Q: The target is a phage replisome organizer N-terminal domain-containing protein from Abiotrophia: MGVTWIKLSVNMFDDEKIKLIRTMPEGEAITLIWVQLLCLAGKINDGGAVYMGQNLAYTDEMLATILGHPVNTMRAAIQAFEQFEMIEVSTNGMIEIANWEKHQNIEAMEEMRAKDNARQKKVRLRKKIKALGYDPDAPEVPKELPLLEEYVSQLNNVT

The starting 64-residue minibinder is: DEFPDEVEEEFEDLLDLLRFLERYLKEVKKHVPSEDLGNIYVIVEIRETDDGYILRLEVVEEEQ

Folding the sequences together gives this model.
Amino acid sequence: MGVTWIKLSVNMFDDEKIKLIRTMPEGEAITLIWVQLLCLAGKINDGGAVYMGQNLAYTDEMLATILGHPVNTMRAAIQAFEQFEMIEVSTNGMIEIANWEKHQNIEAMEEMRAKDNARQKKVRLRKKIKALGYDPDAPEVPKELPLLEEYVSQLNNVT
Amino acid sequence: DEFPDEVEEEFEDLLDLLRFLERYLKEVKKHVPSEDLGNIYVIVEIRETDDGYILRLEVVEEEQ
């Protein structure tokens, strides 16, 4: 069960490797292939590895078909990514995204999103407590989000 | 607060998807102070549909 999304820097198109790729023949298609490859690695969710089920390596022809590009364009993309050390290709054709865990810490990113959303929700609920005339710092006010939601809901029902 | 920090768009053509992604990142950069750009990331999801693709984007600030 893989994740369905990946983290992308807002500066992706300012990166020198990407700028150089965009000057190549079919450079825009190759740039798109990079994004598609990252998403595929994220879906597999195995440390940046890209492979078909049961650990079968994708051939260039398979990737071209799945990602929707001419085979020669896919081959140029894989060669470019390897030359720029964006991927590593093993002797059996397995692809690994370089520095995947450092740049795509999926578990930490999911925790950060959940933590930030939970924090914002707590702030809103504590403001509601104050607006209803109660003290959000009172000892009976729960600190944990599910219970805090329930507490505020009960206050609304009384008033 | 008019800038959409979360969008979902449908595309039939993958190159149009890439062009949209580039425009979106450019707009994010216009709405964020340059000193904060190193902490801003975009979550990207591409789903294949019967007729094309769905691109989902969400702006996230990473604390470090």
């Amino acid at each position: 069960m893989g994740v369905t999304w990946i983290k992308l820097s807002v500066n992706m198109f300012d990166d020198e490797k990407i700028k150089l790729i965009r000057t190549m023949p079919e450079g825009e298609a190759i740039t798109l292939i990079w994004v598609q490859l990252l998403c595929l690695a994220g879906k597999i969710n195995d440390g940046g590895a890209v492979y078909m089920g049961q650990n079968l390596a994708y051939t260039d022809e398979m990737l071209a078909t799945i990602l929707g590009h001419p085979v020669n364009t896919m081959r140029a993309a894989i060669q470019a990514f390897e030359q720029f050390e964006m991927i590593e290709v093993s002797t059996n054709g397995m692809i690994e995204i370089a520095n995947w865990e450092k740049h795509q810490n999926i578990e930490a990113m999911e925790e950060m999103r959940a933590k930030d959303n939970a924090r914002q929700k707590k702030v809103r609920l504590r403001k509601k407590i104050k607006a209803l005339g109660y003290d959000p710092d009172a000892p009976e006010v729960p600190k944990e989000l599910p219970l805090l939601e329930e507490y505020v809901s009960q206050l609304n029902n009384v008033t | 607060d008019e800038f959409p920090d979360e969008v979902e768009e449908e595309f039939e053509d993958l190159l149009d998807l890439l062009r949209f992604l580039e425009r979106y990142l450019k707009e994010v950069k216009k709405h964020v102070p340059s000193e904060d750009l190193g902490n801003i990331y975009v979550i990207v999801e591409i789903r294949e549909t019967d007729d094309g693709y769905i691109l989902r984007l969400e702006v996230v600030e990473e604390e470090q």

Where do they meet?

A: The binder's first helix lies against target Val10, Phe13, Leu32 and Val35, near the charged Arg22 and Glu28. Its second strand pairs with the target strand at Ile6 and Leu8. All structures and changes in binding here are predicted, not measured.

Q: Is editing binder Glu22 to Leu and Arg56 to Lys a downgrade?

A: Yes, a predicted downgrade. Glu22 originally touches target Phe13 and forms a salt bridge with target Arg22, while Arg56 sits near the like-charged target Arg113. Leucine cannot make that bridge, but the new pose is too uncertain to interpret, and neither edit is isolated.

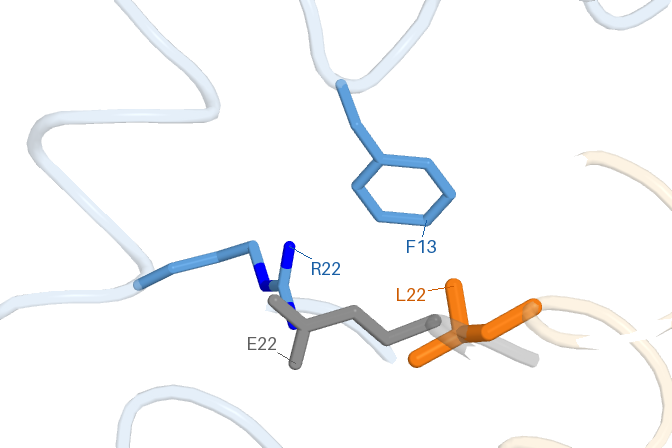
Glu22 to Leu beside target Phe13 and Arg22, with the old side chain gray, the new one orange and the target's residues blue. Only one of the repeated predictions is pictured each time, with dashes for its possible hydrogen bonds; the discussion ignores those that don't recur across predictions.

Q: Does Glu22 to Asp retain, exceed or fall short of the incumbent's binding?

A: It is predicted to retain it. The shorter acid still reaches target Phe13 and Arg22, so either length seems adequate. The starting design remains the incumbent.

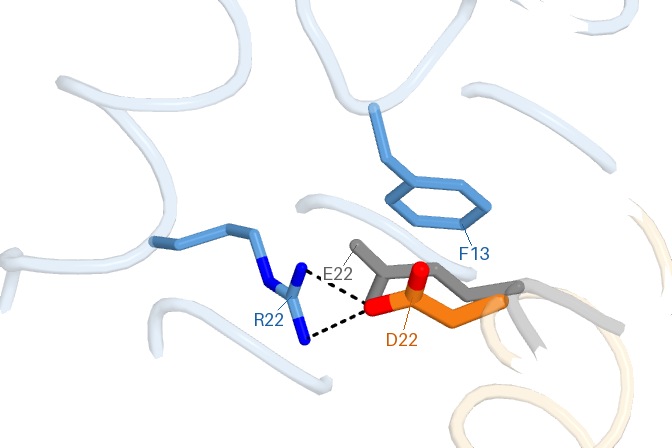
Glu22 to Asp beside target Phe13 and Arg22, with the old binder overlaid on the new pose.

Q: Does Leu18 to Asp give a poorer binder?

A: Yes, a poorer one in the model. This helix position gains a salt bridge to target Arg22 but loses target Phe13, Thr31 and Leu32. A charge near that largely nonpolar patch and target Glu28 probably costs more than the bridge returns.

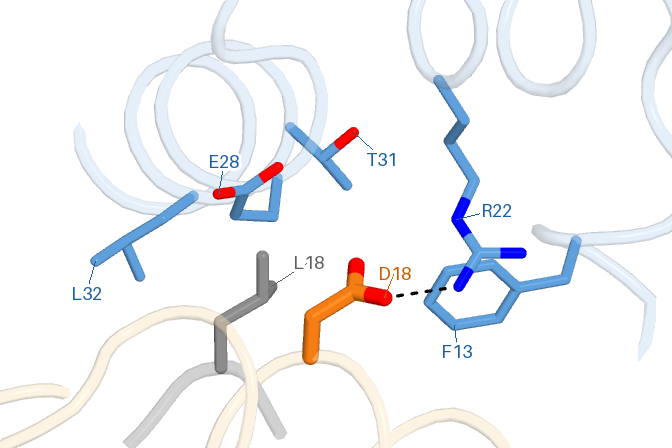
Leu18 to Asp among target Phe13, Arg22, Glu28, Thr31 and Leu32.

Q: Would Glu62 to Gln make a stronger or weaker candidate?

A: Neither; it is predicted to be equivalent. The binder loop's salt bridge to target Lys7 fades to a glancing contact, suggesting that it contributes little.

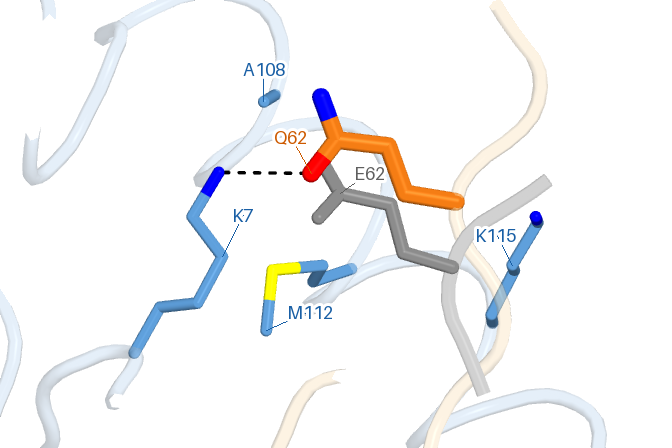
Glu62 to Gln near target Lys7, Met112 and Lys115.

Q: With Ile46 to Thr, is binding tightened or loosened?

A: Neither, as modelled. Isoleucine on the second strand rests against target Cys39, whereas threonine only grazes Cys39 and Thr4. That packing appears dispensable.

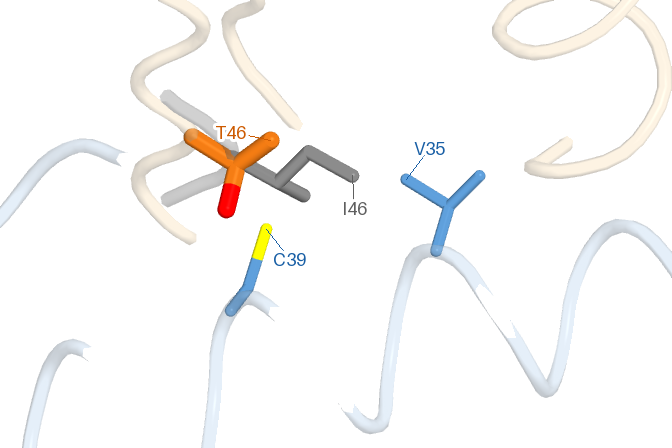
Ile46 to Thr near target Val35 and Cys39.

Q: Does Leu15 to Ala make a better binder?

A: No, a worse one is predicted. Leucine extends from the helix to target Glu28, while alanine just brushes target Leu32. It is probably too short to cover this surface.

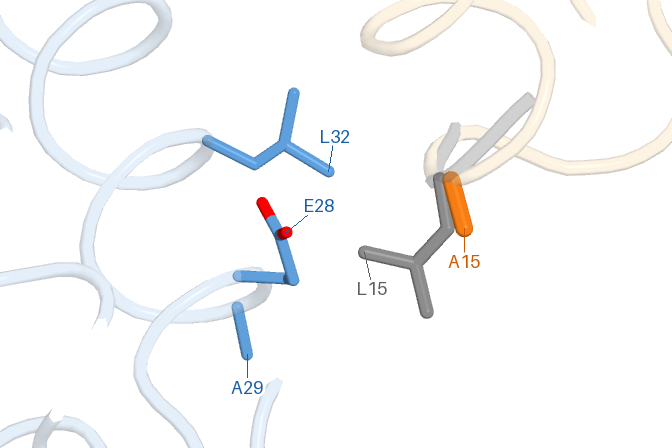
Leu15 to Ala facing target Glu28, Ala29 and Leu32.

Q: Are Leu18 to Ser and Glu45 to Phe together a downgrade?

A: No, essentially a lateral move in the prediction. Serine keeps only target Leu32 of leucine's partners. Phe45, on the strand, keeps target Trp5 and trades Thr4 for Val3. Binder Leu14 also reaches target Gly68 and His69, and binder Arg19 pairs with target Glu28. Gains may offset losses, but the edits cannot be separated.

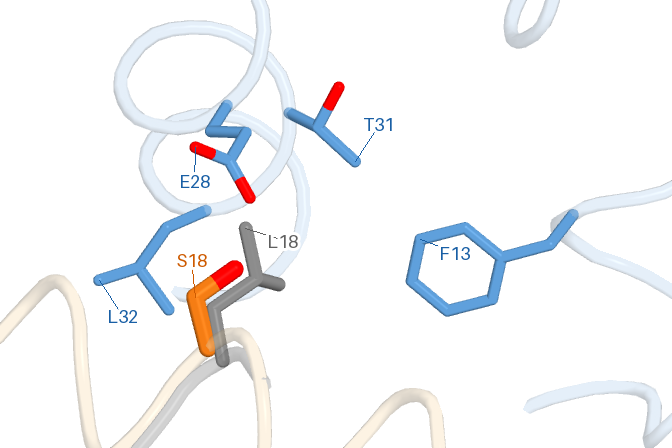
Leu18 to Ser among target Phe13, Glu28, Thr31 and Leu32.

Q: How does binding compare after Glu6 to Arg and Leu25 to Phe?

A: It is predicted to exceed the incumbent's, so both edits carry forward. Position 6, on the first strand and previously without a steady partner, now skims target Asn117, Gln120 and Arg124. Phe25 keeps target Val10 and Phe13 and adds Leu8, while binder Ile40 gains a backbone hydrogen bond to Val10. The ring plausibly fills this hydrophobic patch better, though either edit could be responsible.

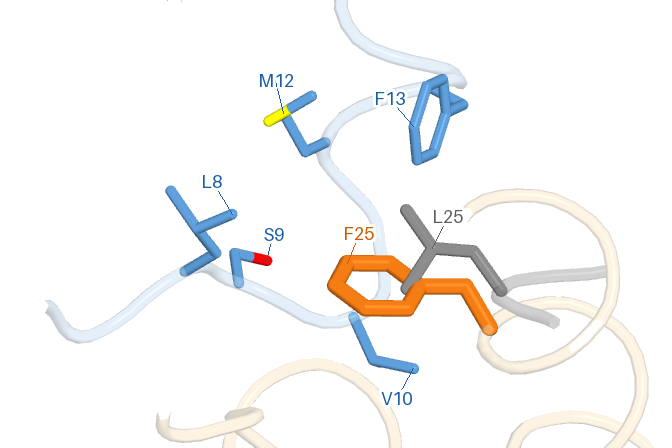
Leu25 to Phe beside target Leu8, Val10 and Phe13.

Q: Is the design with Glu45 to Pro a poorer binder?

A: Yes, by prediction. Position 45 still touches target Trp5 but loses its hydrogen bond to target Thr4, and binder Ile40's backbone bond goes too. Proline lacks an amide hydrogen and restricts the backbone, so it may distort the pairing strand.

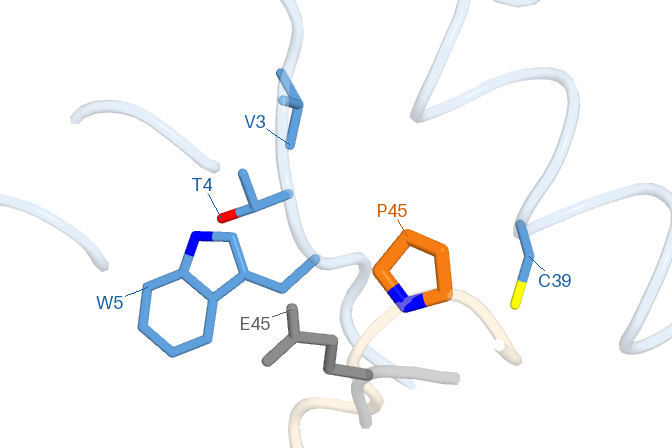
Glu45 to Pro beside target Thr4 and Trp5.

Q: Would Val42 to Leu be stronger or weaker?

A: Far weaker, the model suggests. The backbone bond to target Leu8 survives, but binder Leu18, Leu21 and Tyr41 each lose a contact. The local contacts do not explain so large a drop; perhaps the longer side chain shifts both helix and strand.

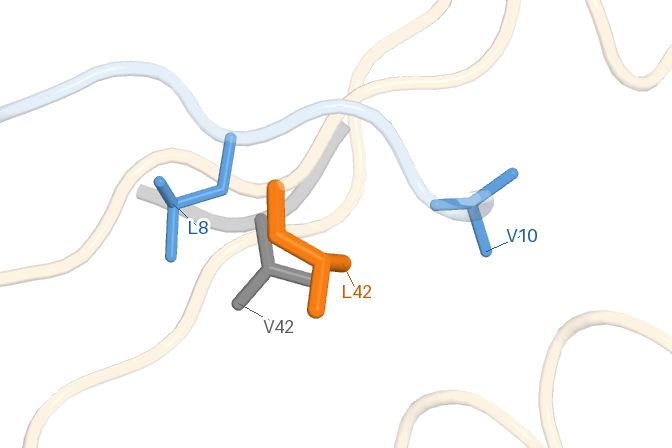
Val42 to Leu near target Leu8 and Val10.

Q: Does Phe25 to Ser tighten or loosen binding?

A: It loosens predicted binding. The ring sits against target Leu8, Val10 and Phe13, whereas serine scarcely reaches the last two. A small polar group probably leaves this greasy patch underfilled.

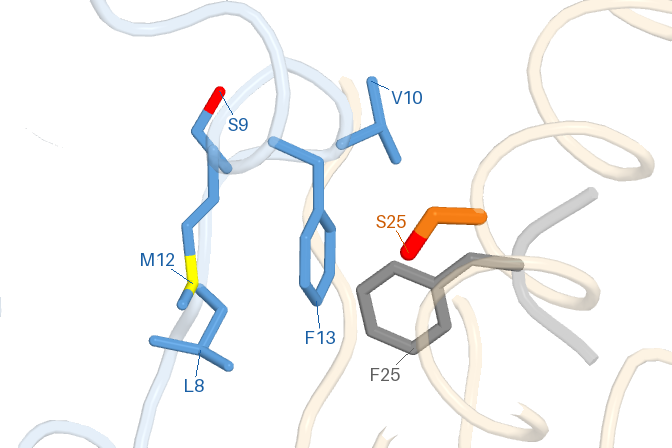
Phe25 to Ser beside target Leu8, Val10 and Phe13.

Q: Do Gly38 to Tyr and Ile43 to Ser improve the binder?

A: No, it is expected to be worse. Position 38, in the second helix, loses its faint touch on target Asn11. Position 43, on the strand, keeps target Trp5 but loses Arg113, and binder Ile40's backbone bond disappears. Either lost packing or lost glycine flexibility could be the cause.

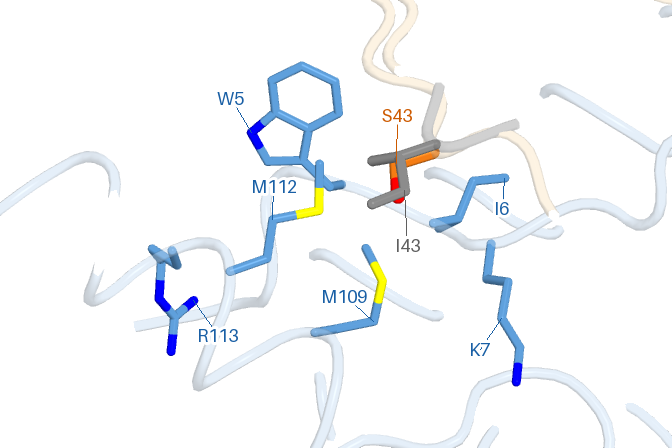
Ile43 to Ser near target Trp5, Lys7 and Arg113.

Q: Should Ile43 to Leu be considered a downgrade?

A: No, a predicted upgrade, and it joins the incumbent. Leucine keeps target Trp5 and Arg113 and adds Lys7 and Met109, while binder Arg56 also meets Trp5. With size unchanged, branching farther from the backbone seems to fit these side chains better.

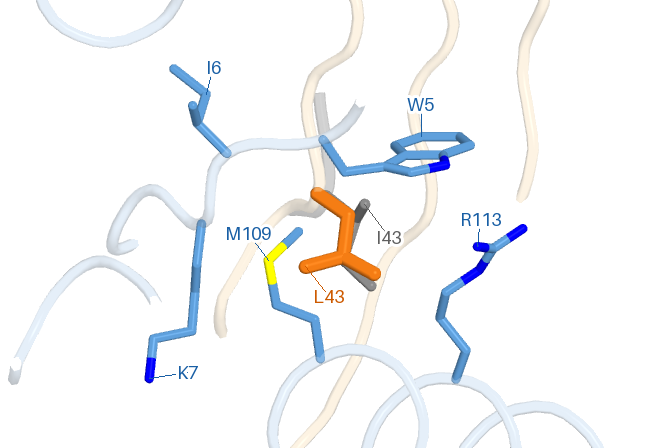
Ile43 to Leu among target Trp5, Lys7, Met109 and Arg113.

Q: Does the design with Leu15 to Ala and Arg19 to Met retain the incumbent's binding?

A: It falls short in the prediction. Leu15's contacts with target Glu28 and Leu32 vanish, as does Arg19's salt bridge to Glu28, leaving neither helix position a steady partner. Ala15 is already unfavorable alone, so the bridge's own worth is unclear.

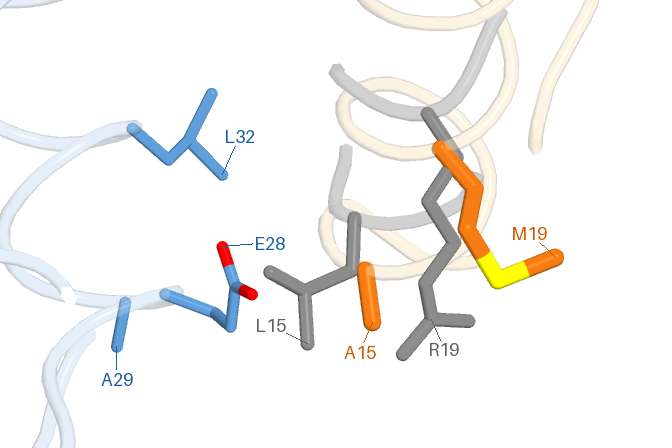
Leu15 to Ala and Arg19 to Met facing target Glu28, Ala29 and Leu32.

Q: Do Tyr41 to Leu and Val60 to Ala give a poorer binder?

A: Yes, far poorer as computed. Tyrosine spans target Lys7, Leu8 and Ser9, while leucine reaches only Lys7. Position 60, on the third strand, loses target Met112, and binder Glu62 loses its salt bridge. Reduced coverage is a likely cause, though neither edit can be singled out.

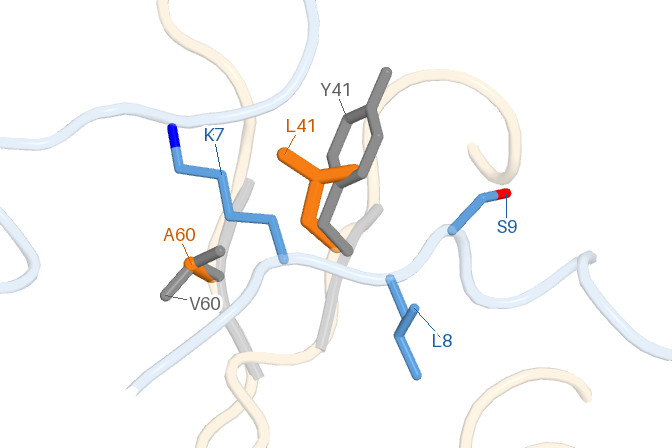
Tyr41 to Leu and Val60 to Ala, with target Lys7, Leu8 and Ser9 drawn and the old binder overlaid on the new pose.

Q: Would Leu18 to Tyr make a stronger or weaker candidate?

A: Stronger, it is predicted, and this becomes the incumbent. Tyrosine keeps target Phe13, Glu28, Thr31 and Leu32, and adds packing and a hydrogen bond with target Arg22. Unlike aspartate, it engages the arginine while still covering the nonpolar patch, which apparently outweighs a few contacts lost elsewhere.

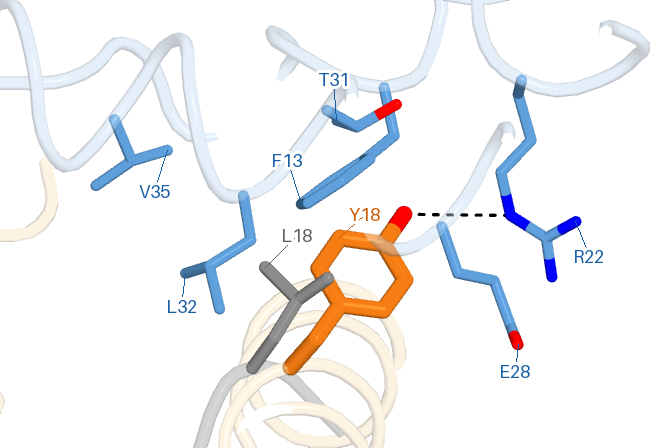
Leu18 to Tyr among target Phe13, Arg22, Glu28, Thr31 and Leu32.

Q: With Leu21 to Met, is binding tightened or loosened?

A: Seemingly neither, in the model. Both hydrophobic side chains reach from the helix to target Val35, so leucine stays.

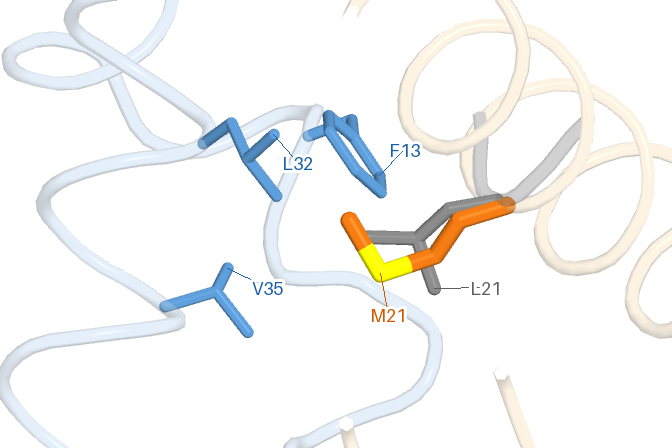
Leu21 to Met near target Phe13, Leu32 and Val35.

Q: Does Ile40 to Phe make a better binder?

A: No, it is predicted to be no different. Phenylalanine still leans on target Val10 but loses the backbone hydrogen bond there. The contacts do not show why that costs nothing, and isoleucine stays.

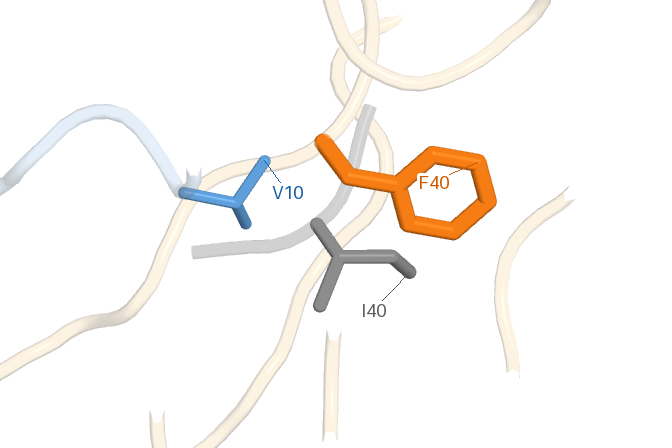
Ile40 to Phe beside target Val10.

Q: Which design is best overall?

A: The one combining Glu6 to Arg, Leu18 to Tyr, Leu25 to Phe and Ile43 to Leu. It is predicted to bind far better than the start, with a confidently modelled interface. Its sequence is: DEFPDRVEEEFEDLLDLYRFLERYFKEVKKHVPSEDLGNIYVLVEIRETDDGYILRLEVVEEEQ

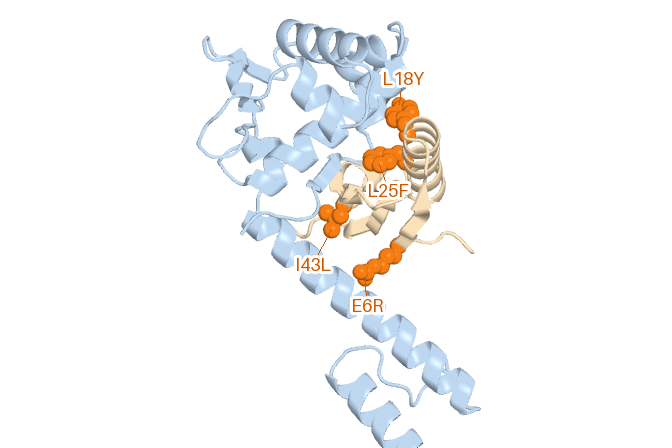
The final complex, with the target pale blue, the binder pale orange and the side chains that differ from the start as orange spheres.

Q: What does this target want from a binder?

A: On the binder's helix, the predictions favor leucine at 15, tyrosine at 18 to span the nonpolar patch and target Arg22, and a large hydrophobe at 25 against target Leu8, Val10 and Phe13. Either acid serves at 22, facing that same arginine.

On the pairing strand, they favor valine at 42, leucine at 43 and backbone bonds to target Ile6 and Leu8. Binder Tyr41 and Val60 seem worth keeping, though that evidence concerns the pair, and Arg6's own contribution is unresolved. Binder positions 21, 40, 46 and 62 tolerate the substitutions tried.

They disfavor small side chains at binder positions 15 and 25, aspartate at 18, leucine at 42 and proline at 45.